Engineer: The target is the Type-F conjugative transfer system protein TrbI.

Target sequence: MGESSMSEQQDKPYEGDTVNDGATIAGKTSRWVKAGMLGLAGLLAMTGVAYMTAKAVTPEVVVFDMKGTVDLFMQQSAQLQLDEDKARVLTTRFNTALSDSLGEWQAAHNAIILVKPAVMSPQRDITNEIRADIARRTQGGQ

Starting minibinder: EPVLFFPPPPPPDDSPLFRELQEALDALQDRFDRSFGDAAESEEMMEEAQDLFLEFVRKRREAEEQ

Backbone model:
């Protein structure tokens, strides 16, 4: 079982195995550096635009006459002489239509909607647009 | 020319019950205005307004049956 030591140095170093590192890596690194710089420039440009957009963009503040709209609906509904069951259906449809119309306006315009009595300065008033939308939603496009 | 979302109603009912409803709705709206009217409070306000109207309908029916 004795194995004589084969300590004979078999490695025959010559310059061939280092060539593979320098040329290939240098070529790939140059392409990756170029791609990385283009990617970084794109990221910085997008970040700069996003930052400036966030600083410059303010939500549009608009006003809605909630009291007048609810009062108008209640006056019109009271004239219909509804029983309790029909009144519940109509008021539920009104509440749903109002909520949906305001929510869609806010989402479509990136807006903050204020109730009219809370507004101390002139703002865009969306009351007529919302009332028209409620009418469409409650009439079902009839 | 402004467009109403419903046809204009006949002259308003001046009955004491309807005036009570209008006063309750005014008080409710004042509370809502002071709370900034966020989405959750808007839904609660509309539910309370519905309850006030349904109570008006019930009281009107009781008066008619007397």
């Amino acid at each position: 079982m004795g194995e004589s030591s084969m300590s004979e140095q078999q490695d025959k170093p010559y310059e061939g195995d280092t060539v593979n590192d320098g040329a290939t890596i240098a070529g790939k690194t140059s392409r990756w550096v170029k791609a990385g710089m283009l990617g970084l420039a794109g990221l910085l440009a997008m970040t700069g635009v996003a930052y400036m957009t966030a600083k410059a963009v303010t939500p549009e503040v608009v006003v809605f006459d909630m009291k007048g709209t609810v009062d108008l609906f209640m006056q019109q509904s009271a004239q219909l002489q509804l029983d309790e069951d029909k009144a519940r259906v109509l008021t539920t449809r009104f509440n749903t239509a109002l909520s949906d119309s305001l929510g869609e306006w806010q989402a479509a315009h990136n807006a903050i909607i204020l109730v009219k009595p809370a507004v101390m300065s002139p703002q865009r008033d969306i009351t007529n647009e919302i009332r028209a939308d409620i009418a469409r939603r409650t009439q079902g496009g009839q | 020319e402004p467009v109403l979302f419903f046809p204009p109603p006949p002259p308003p009912d001046d009955s004491p019950l309807f005036r009570e409803l209008q006063e309750a709705l005014d008080a409710l709206q004042d509370r809502f205005d002071r709370s900034f009217g966020d989405a959750a409070e808007s839904e609660e306000m509309m539910e309370e307004a519905q309850d006030l109207f349904l109570e008006f309908v019930r009281k009107r029916r009781e008066a008619e049956e007397q």

Analyst: All structures and binding outcomes here are computed predictions, not measurements.

Engineer: Is Phe5Leu+Phe53Tyr a favourable change to the binder?

Analyst: No, predicted binding is far worse, with no reliable pose. Binder Phe5, in the N-terminal loop, originally contacts target Phe73 and Phe94, while Phe53, on the second helix, lies against target Met74, Ala78 and Ala87. A smaller side chain or a hydroxyl could disturb these greasy patches, but neither edit is isolated.

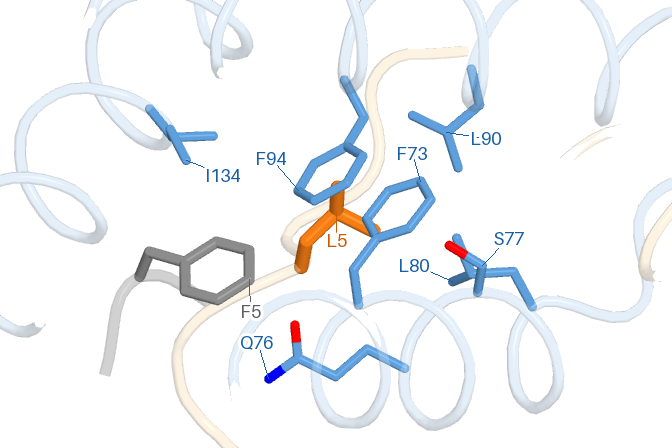
Phe5Leu overlaid on the earlier pose near target Phe73, Leu90 and Phe94, with the old side chain gray, the new one orange and target residues blue. In every panel, a dashed line is a polar contact in that particular model; the discussion ignores those that don't recur across predictions.

Engineer: Does Pro11Lys+Phe56Val bind more tightly than the incumbent?

Analyst: No, it is predicted to be much weaker and finds no convincing placement. Binder Pro11 only grazes target Gln79, and Phe56 rests on target Ala78. Lysine may loosen the proline-rich loop, and valine may be too short to replace the ring.

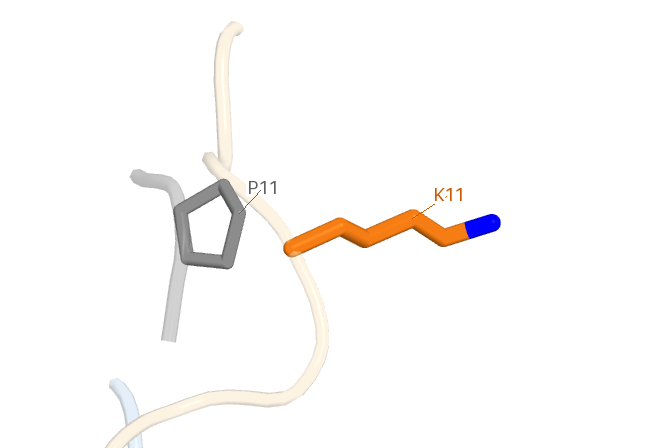
Pro11Lys overlaid on the earlier pose, with no target residue close enough to draw.

Engineer: Good or bad for binding: Phe5Ala+Glu47Ser?

Analyst: Neither, by prediction, so the incumbent stays. Ala5 gives up the ring's packing but makes a backbone hydrogen bond to target Gln76, and Ser47 merely brushes target Asn95. Binder Leu4 now reaches target Phe94, so the loop seems to compensate. That casts some suspicion on Tyr53 in the first round.

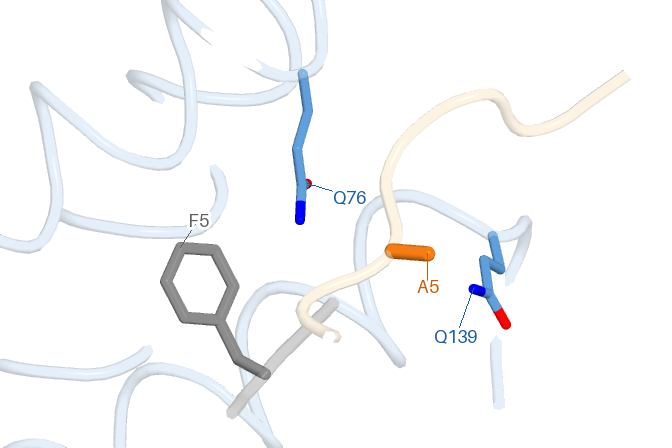
Phe5Ala near target Gln76 and Gln139, with the old binder overlaid on the new pose.

Engineer: Is the binder improved by Pro12Arg+Arg60Tyr?

Analyst: It appears not; modelled binding falls sharply, leaving no dependable pose. Binder Pro12 hardly meets the target, but Arg60, late in the second helix, hydrogen-bonds to the backbone of target Ala78 and Leu82. Tyrosine probably cannot reproduce that bridge.

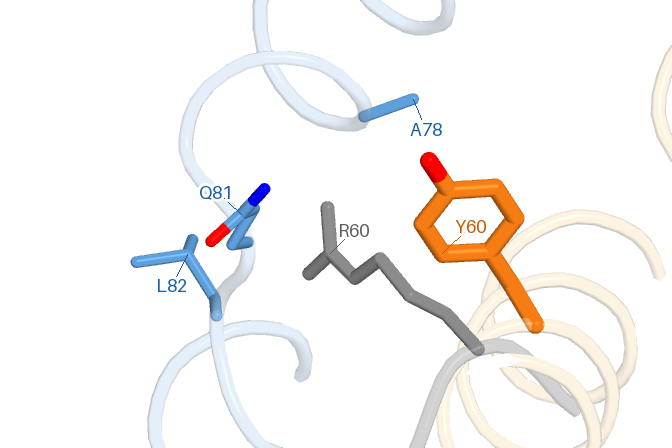
Arg60Tyr beside target Ala78, Gln81 and Leu82.

Engineer: Does Leu4Pro+Leu54Tyr strengthen the binder's hold?

Analyst: No, the predicted hold is far weaker and the pose uncertain. Binder Leu4 has no stable contact in the incumbent, though proline would restrict its backbone. Leu54 sits against target Ala87 and Arg88, where tyrosine may be too bulky.

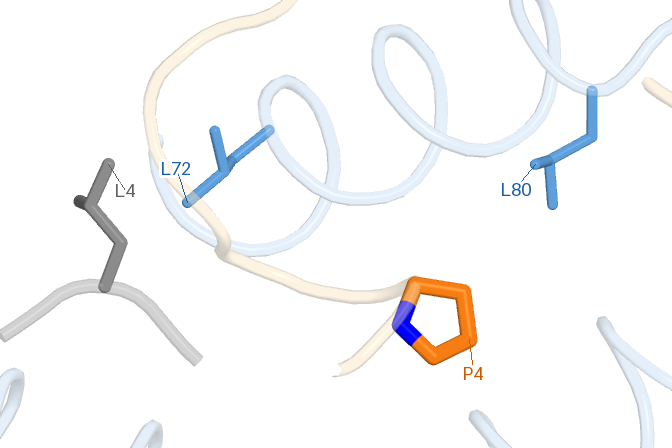
Leu4Pro overlaid on the earlier pose near target Leu72 and Leu80.

Engineer: How does Phe6Val+Ala39Val change affinity?

Analyst: The prediction raises it, making this the new incumbent. Binder position 6 trades packing on target Phe73 for a backbone hydrogen bond to Gln76. Between the binder's helices, Val39 reaches target Leu102 and Ile113, where alanine had no lasting contact. Covering that hydrophobic patch plausibly helps, though the edits share the credit.

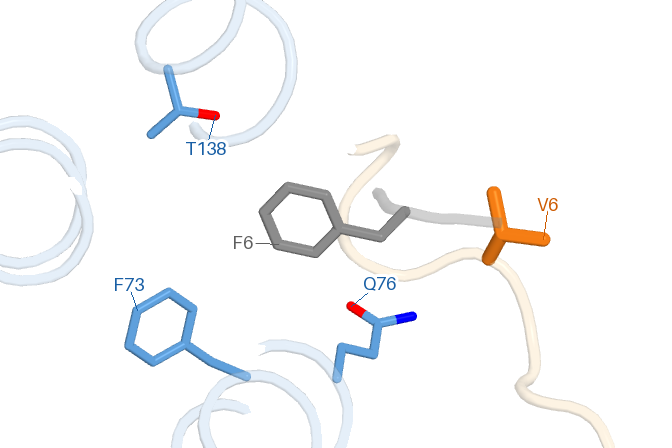
Phe6Val near target Phe73, Gln76 and Thr138.

Engineer: Is Phe5Trp+Met46Thr favourable?

Analyst: No, it is predicted to be unfavourable. Trp5 keeps the ring's packing partners and adds target Ala135, but loses a backbone hydrogen bond to Gln76. On the second helix, Thr46 loses methionine's packing against target Asn95 and Leu98, perhaps because it is too short.

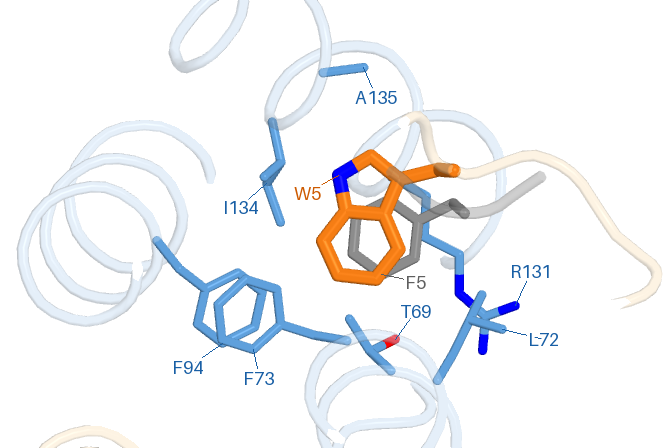
Phe5Trp among target Leu72, Phe73, Phe94, Ile134 and Ala135.

Engineer: Does Val3Ile+Met46Leu bind more tightly?

Analyst: Yes, in the model, and both edits join the incumbent. Ile3, like the valine, only skims target Gln139. Leu46 retains the backbone hydrogen bond to target Asn95 and, unlike threonine, the packing on Leu98. Binder Gln29 also gains contact with target Val70, so the benefit may lie in overall seating.

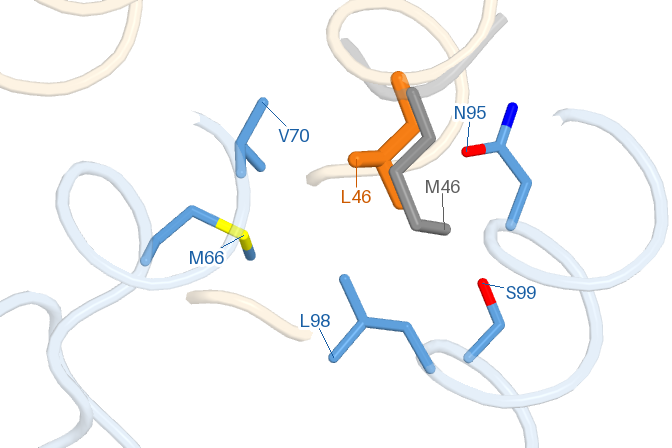
Met46Leu near target Met66, Asn95 and Leu98.

Engineer: Good or bad: Ala40Pro+Ala49Gly?

Analyst: Bad, according to the prediction. Neither alanine touches much, yet binder Gly37 loses its backbone pairing with target Val115, and binder Gln29 lets go of target Val70 and Asp71. Proline may distort the connecting loop, and glycine may destabilise the second helix.

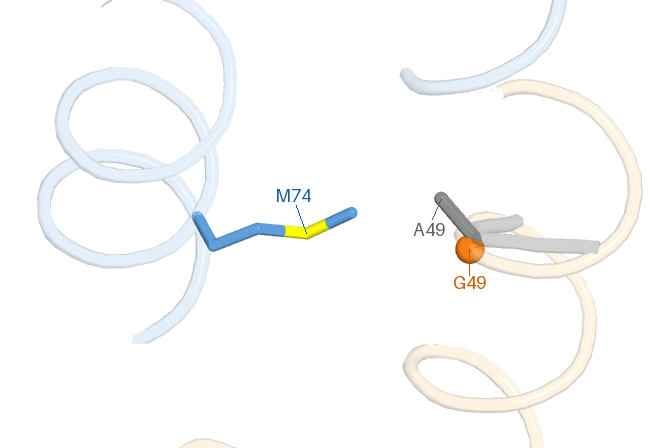
Ala49Gly beside target Met74.

Engineer: Does Pro10Gln+Val57Tyr improve the binder?

Analyst: It appears not; computed binding worsens. Gln10 loses proline's backbone hydrogen bond to target Gln79. Tyr57 swaps valine's packing on target Asp83 and Glu84 for hydrogen bonds to the backbone of Ser77 and Leu80. Meanwhile binder Phe53 and Arg60 lose contacts, suggesting the ring crowds its neighbours.

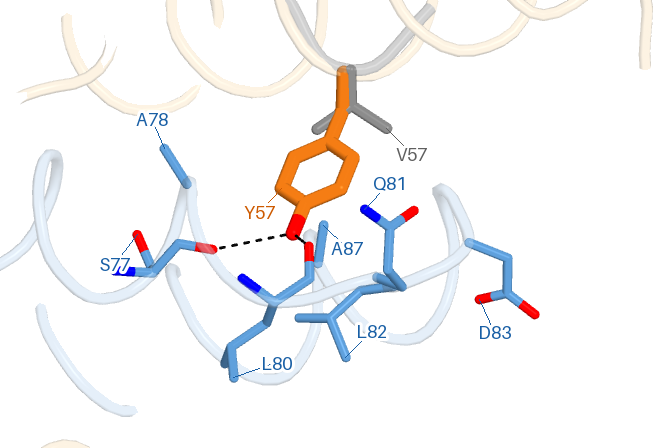
Val57Tyr among target Ser77, Leu80, Leu82 and Ala87.

Engineer: Does Pro11Gln+Asp26Ile strengthen the hold?

Analyst: No, it is expected to weaken. Gln11 gains a backbone hydrogen bond to target Gln79, but Ile26, on the first helix, forfeits the salt bridge to target Lys67. That pairing may matter more than relieving the aspartate's repulsion from target Asp71.

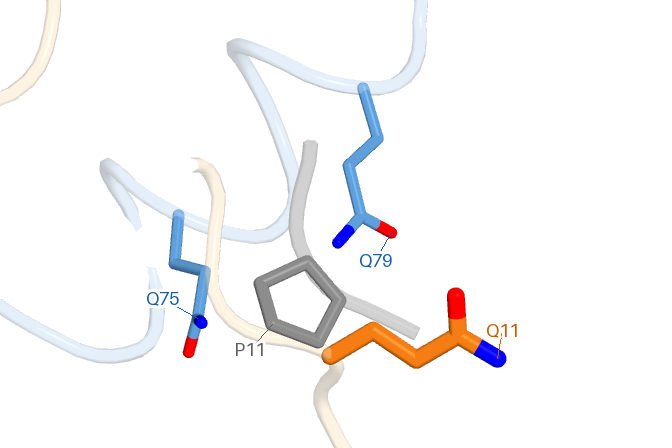
Pro11Gln near target Gln75 and Gln79.

Engineer: How does Ala40Glu+Leu54Glu affect affinity?

Analyst: It probably lowers it, the model says. Glu40 makes no stable contact. Glu54 forms a salt bridge with target Arg88 but loses leucine's packing on Ala87, and binder Val39 leaves target Met66. An exposed charge pair may be poor compensation for hydrophobic contact.

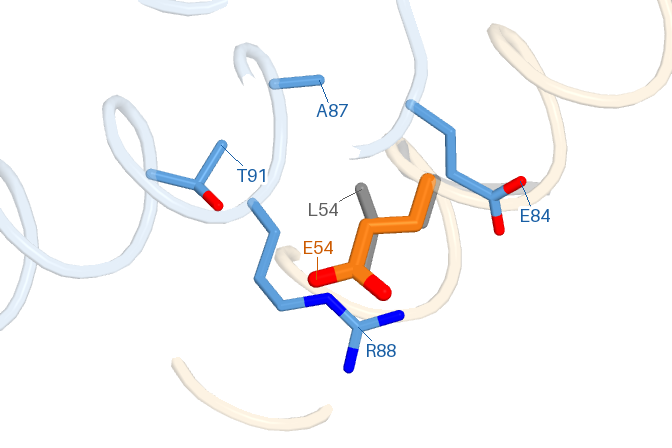
Leu54Glu near target Glu84, Ala87 and Arg88.

Engineer: Is Arg60His+Arg61Glu a favourable change?

Analyst: No, it is predicted to be strongly unfavourable. Glu61 gains a hydrogen bond to the backbone of target Glu84, but His60 loses all of arginine's contacts with target Ala78, Gln81 and Leu82. Both Arg60 replacements accompany large losses, which suggests its reach and hydrogen-bond donors matter.

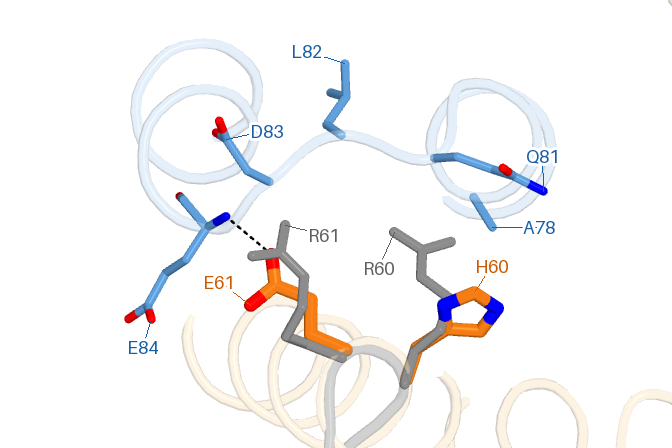
Arg60His+Arg61Glu near target Ala78, Gln81, Leu82 and Glu84.

Engineer: Does Leu21Phe+Gln50Lys bind more tightly than the incumbent?

Analyst: Yes, predicted binding is tighter, and it becomes the incumbent. On the first helix, Phe21 reaches target Met74, which leucine did not reliably touch, and binder Leu25 gains target Val70. Lys50 still lies against target Thr91 but drops glutamine's hydrogen bonds to Arg88, Thr91 and Thr92. The added hydrophobic packing may outweigh those bonds.

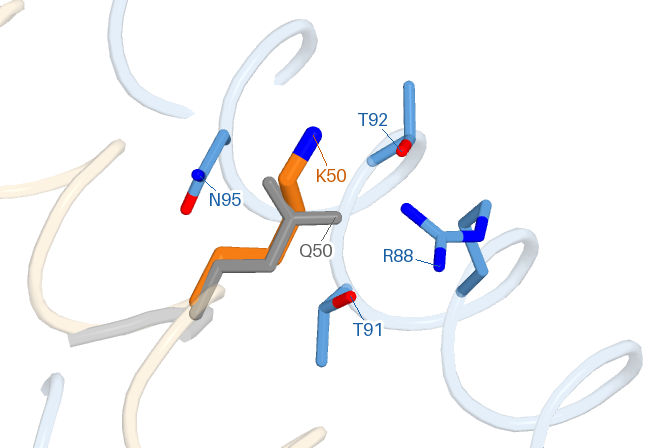
Gln50Lys near target Arg88, Thr91, Thr92 and Asn95.

Engineer: Good or bad for binding: Ile3Met+Leu54Trp?

Analyst: Very bad in the prediction, with no trustworthy pose. In the current incumbent, binder Ile3 nestles among target Phe73, Leu90, Phe94 and Ile134, and flexible methionine may fit there less well. Trp54, like tyrosine earlier, may be too large beside target Ala87 and Arg88.

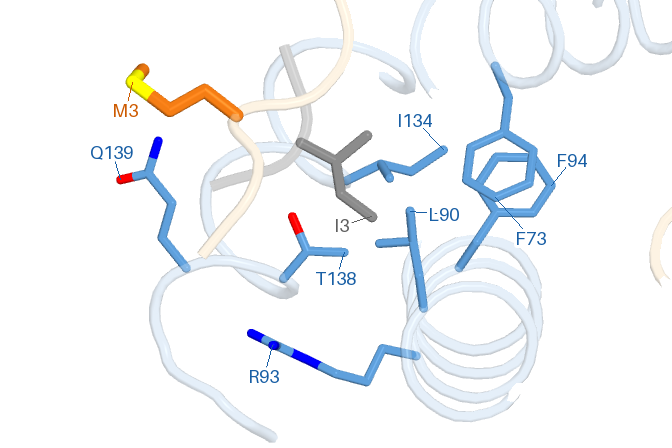
Ile3Met among target Phe73, Leu90, Phe94 and Ile134.

Engineer: Is the binder improved by Gln22Phe+Glu47Asp?

Analyst: It appears not; predicted binding hardly changes, and the incumbent stays. Phe22 exchanges a hydrogen bond to target Asp71 for packing on Met74, Gln75 and Ala78, apparently an even trade. Asp47, like the glutamate, scarcely touches target Asn95.

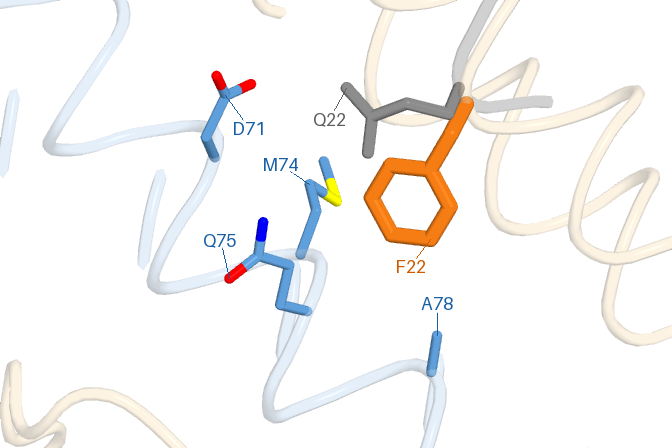
Gln22Phe near target Asp71, Met74, Gln75 and Ala78.

Engineer: Does Ile3Val+Phe32Leu strengthen the hold?

Analyst: No, the modelled hold is far weaker. Val3 leaves the hydrophobic pocket and rests on target Gln139. Leu32 loses phenylalanine's contact with target Val115, and binder Gly37 loses its backbone pairing there. Two separate anchors slip, so either shortened side chain could be responsible.

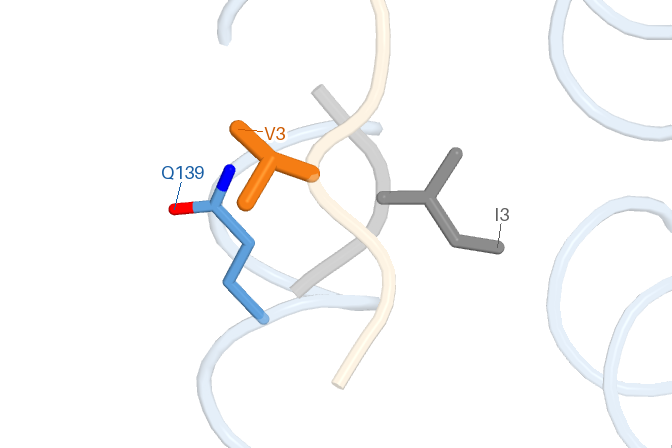
Ile3Val near target Gln139, with the old binder overlaid on the new pose.

Engineer: Which design is best overall?

Analyst: The one carrying Val3Ile+Phe6Val+Leu21Phe+Ala39Val+Met46Leu+Gln50Lys. It is predicted to bind far better than the start, with a confidently modelled interface.

Final sequence: EPILFVPPPPPPDDSPLFREFQEALDALQDRFDRSFGDVAESEEMLEEAKDLFLEFVRKRREAEEQ

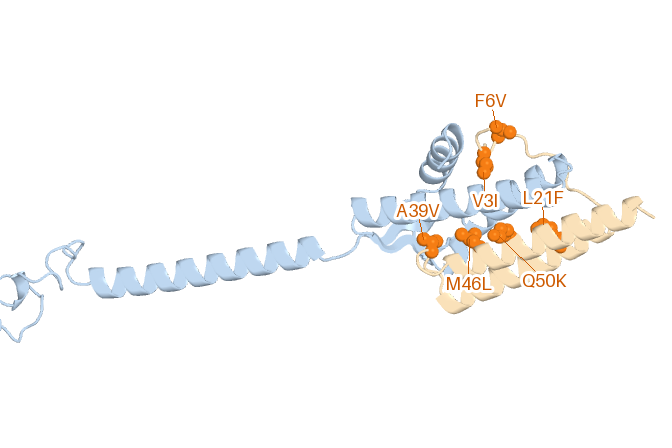
The final complex, with the target pale blue, the binder pale orange and side chains that differ from the start as orange spheres.

Engineer: What does this target want from a binder?

Analyst: The predictions favour well-fitted hydrophobic side chains at several sites, though paired edits leave individual contributions uncertain. Binder Ile3 and Phe5 cover target Phe73, Phe94 and Ile134. Binder Phe21, Leu25 and Phe53 gather around target Met74. Binder Phe32 and Val39 cover target Val115 and Ile113, supported by backbone pairing from the connecting loop. Leucine suits binder positions 46 and 54, against target Leu98 and Ala87.

The polar contacts to keep are binder Asp26 with target Lys67, Gln29 with target Asp71, and Arg60 with the target backbone at Ala78 and Leu82. Binder positions 22 and 47 look tolerant. The predictions argue against large rings at 54 and 57, shorter side chains at 3 and 32, replacing Arg60 or the prolines at 10 to 12, and adding proline or glycine in or near the connecting loop and second helix.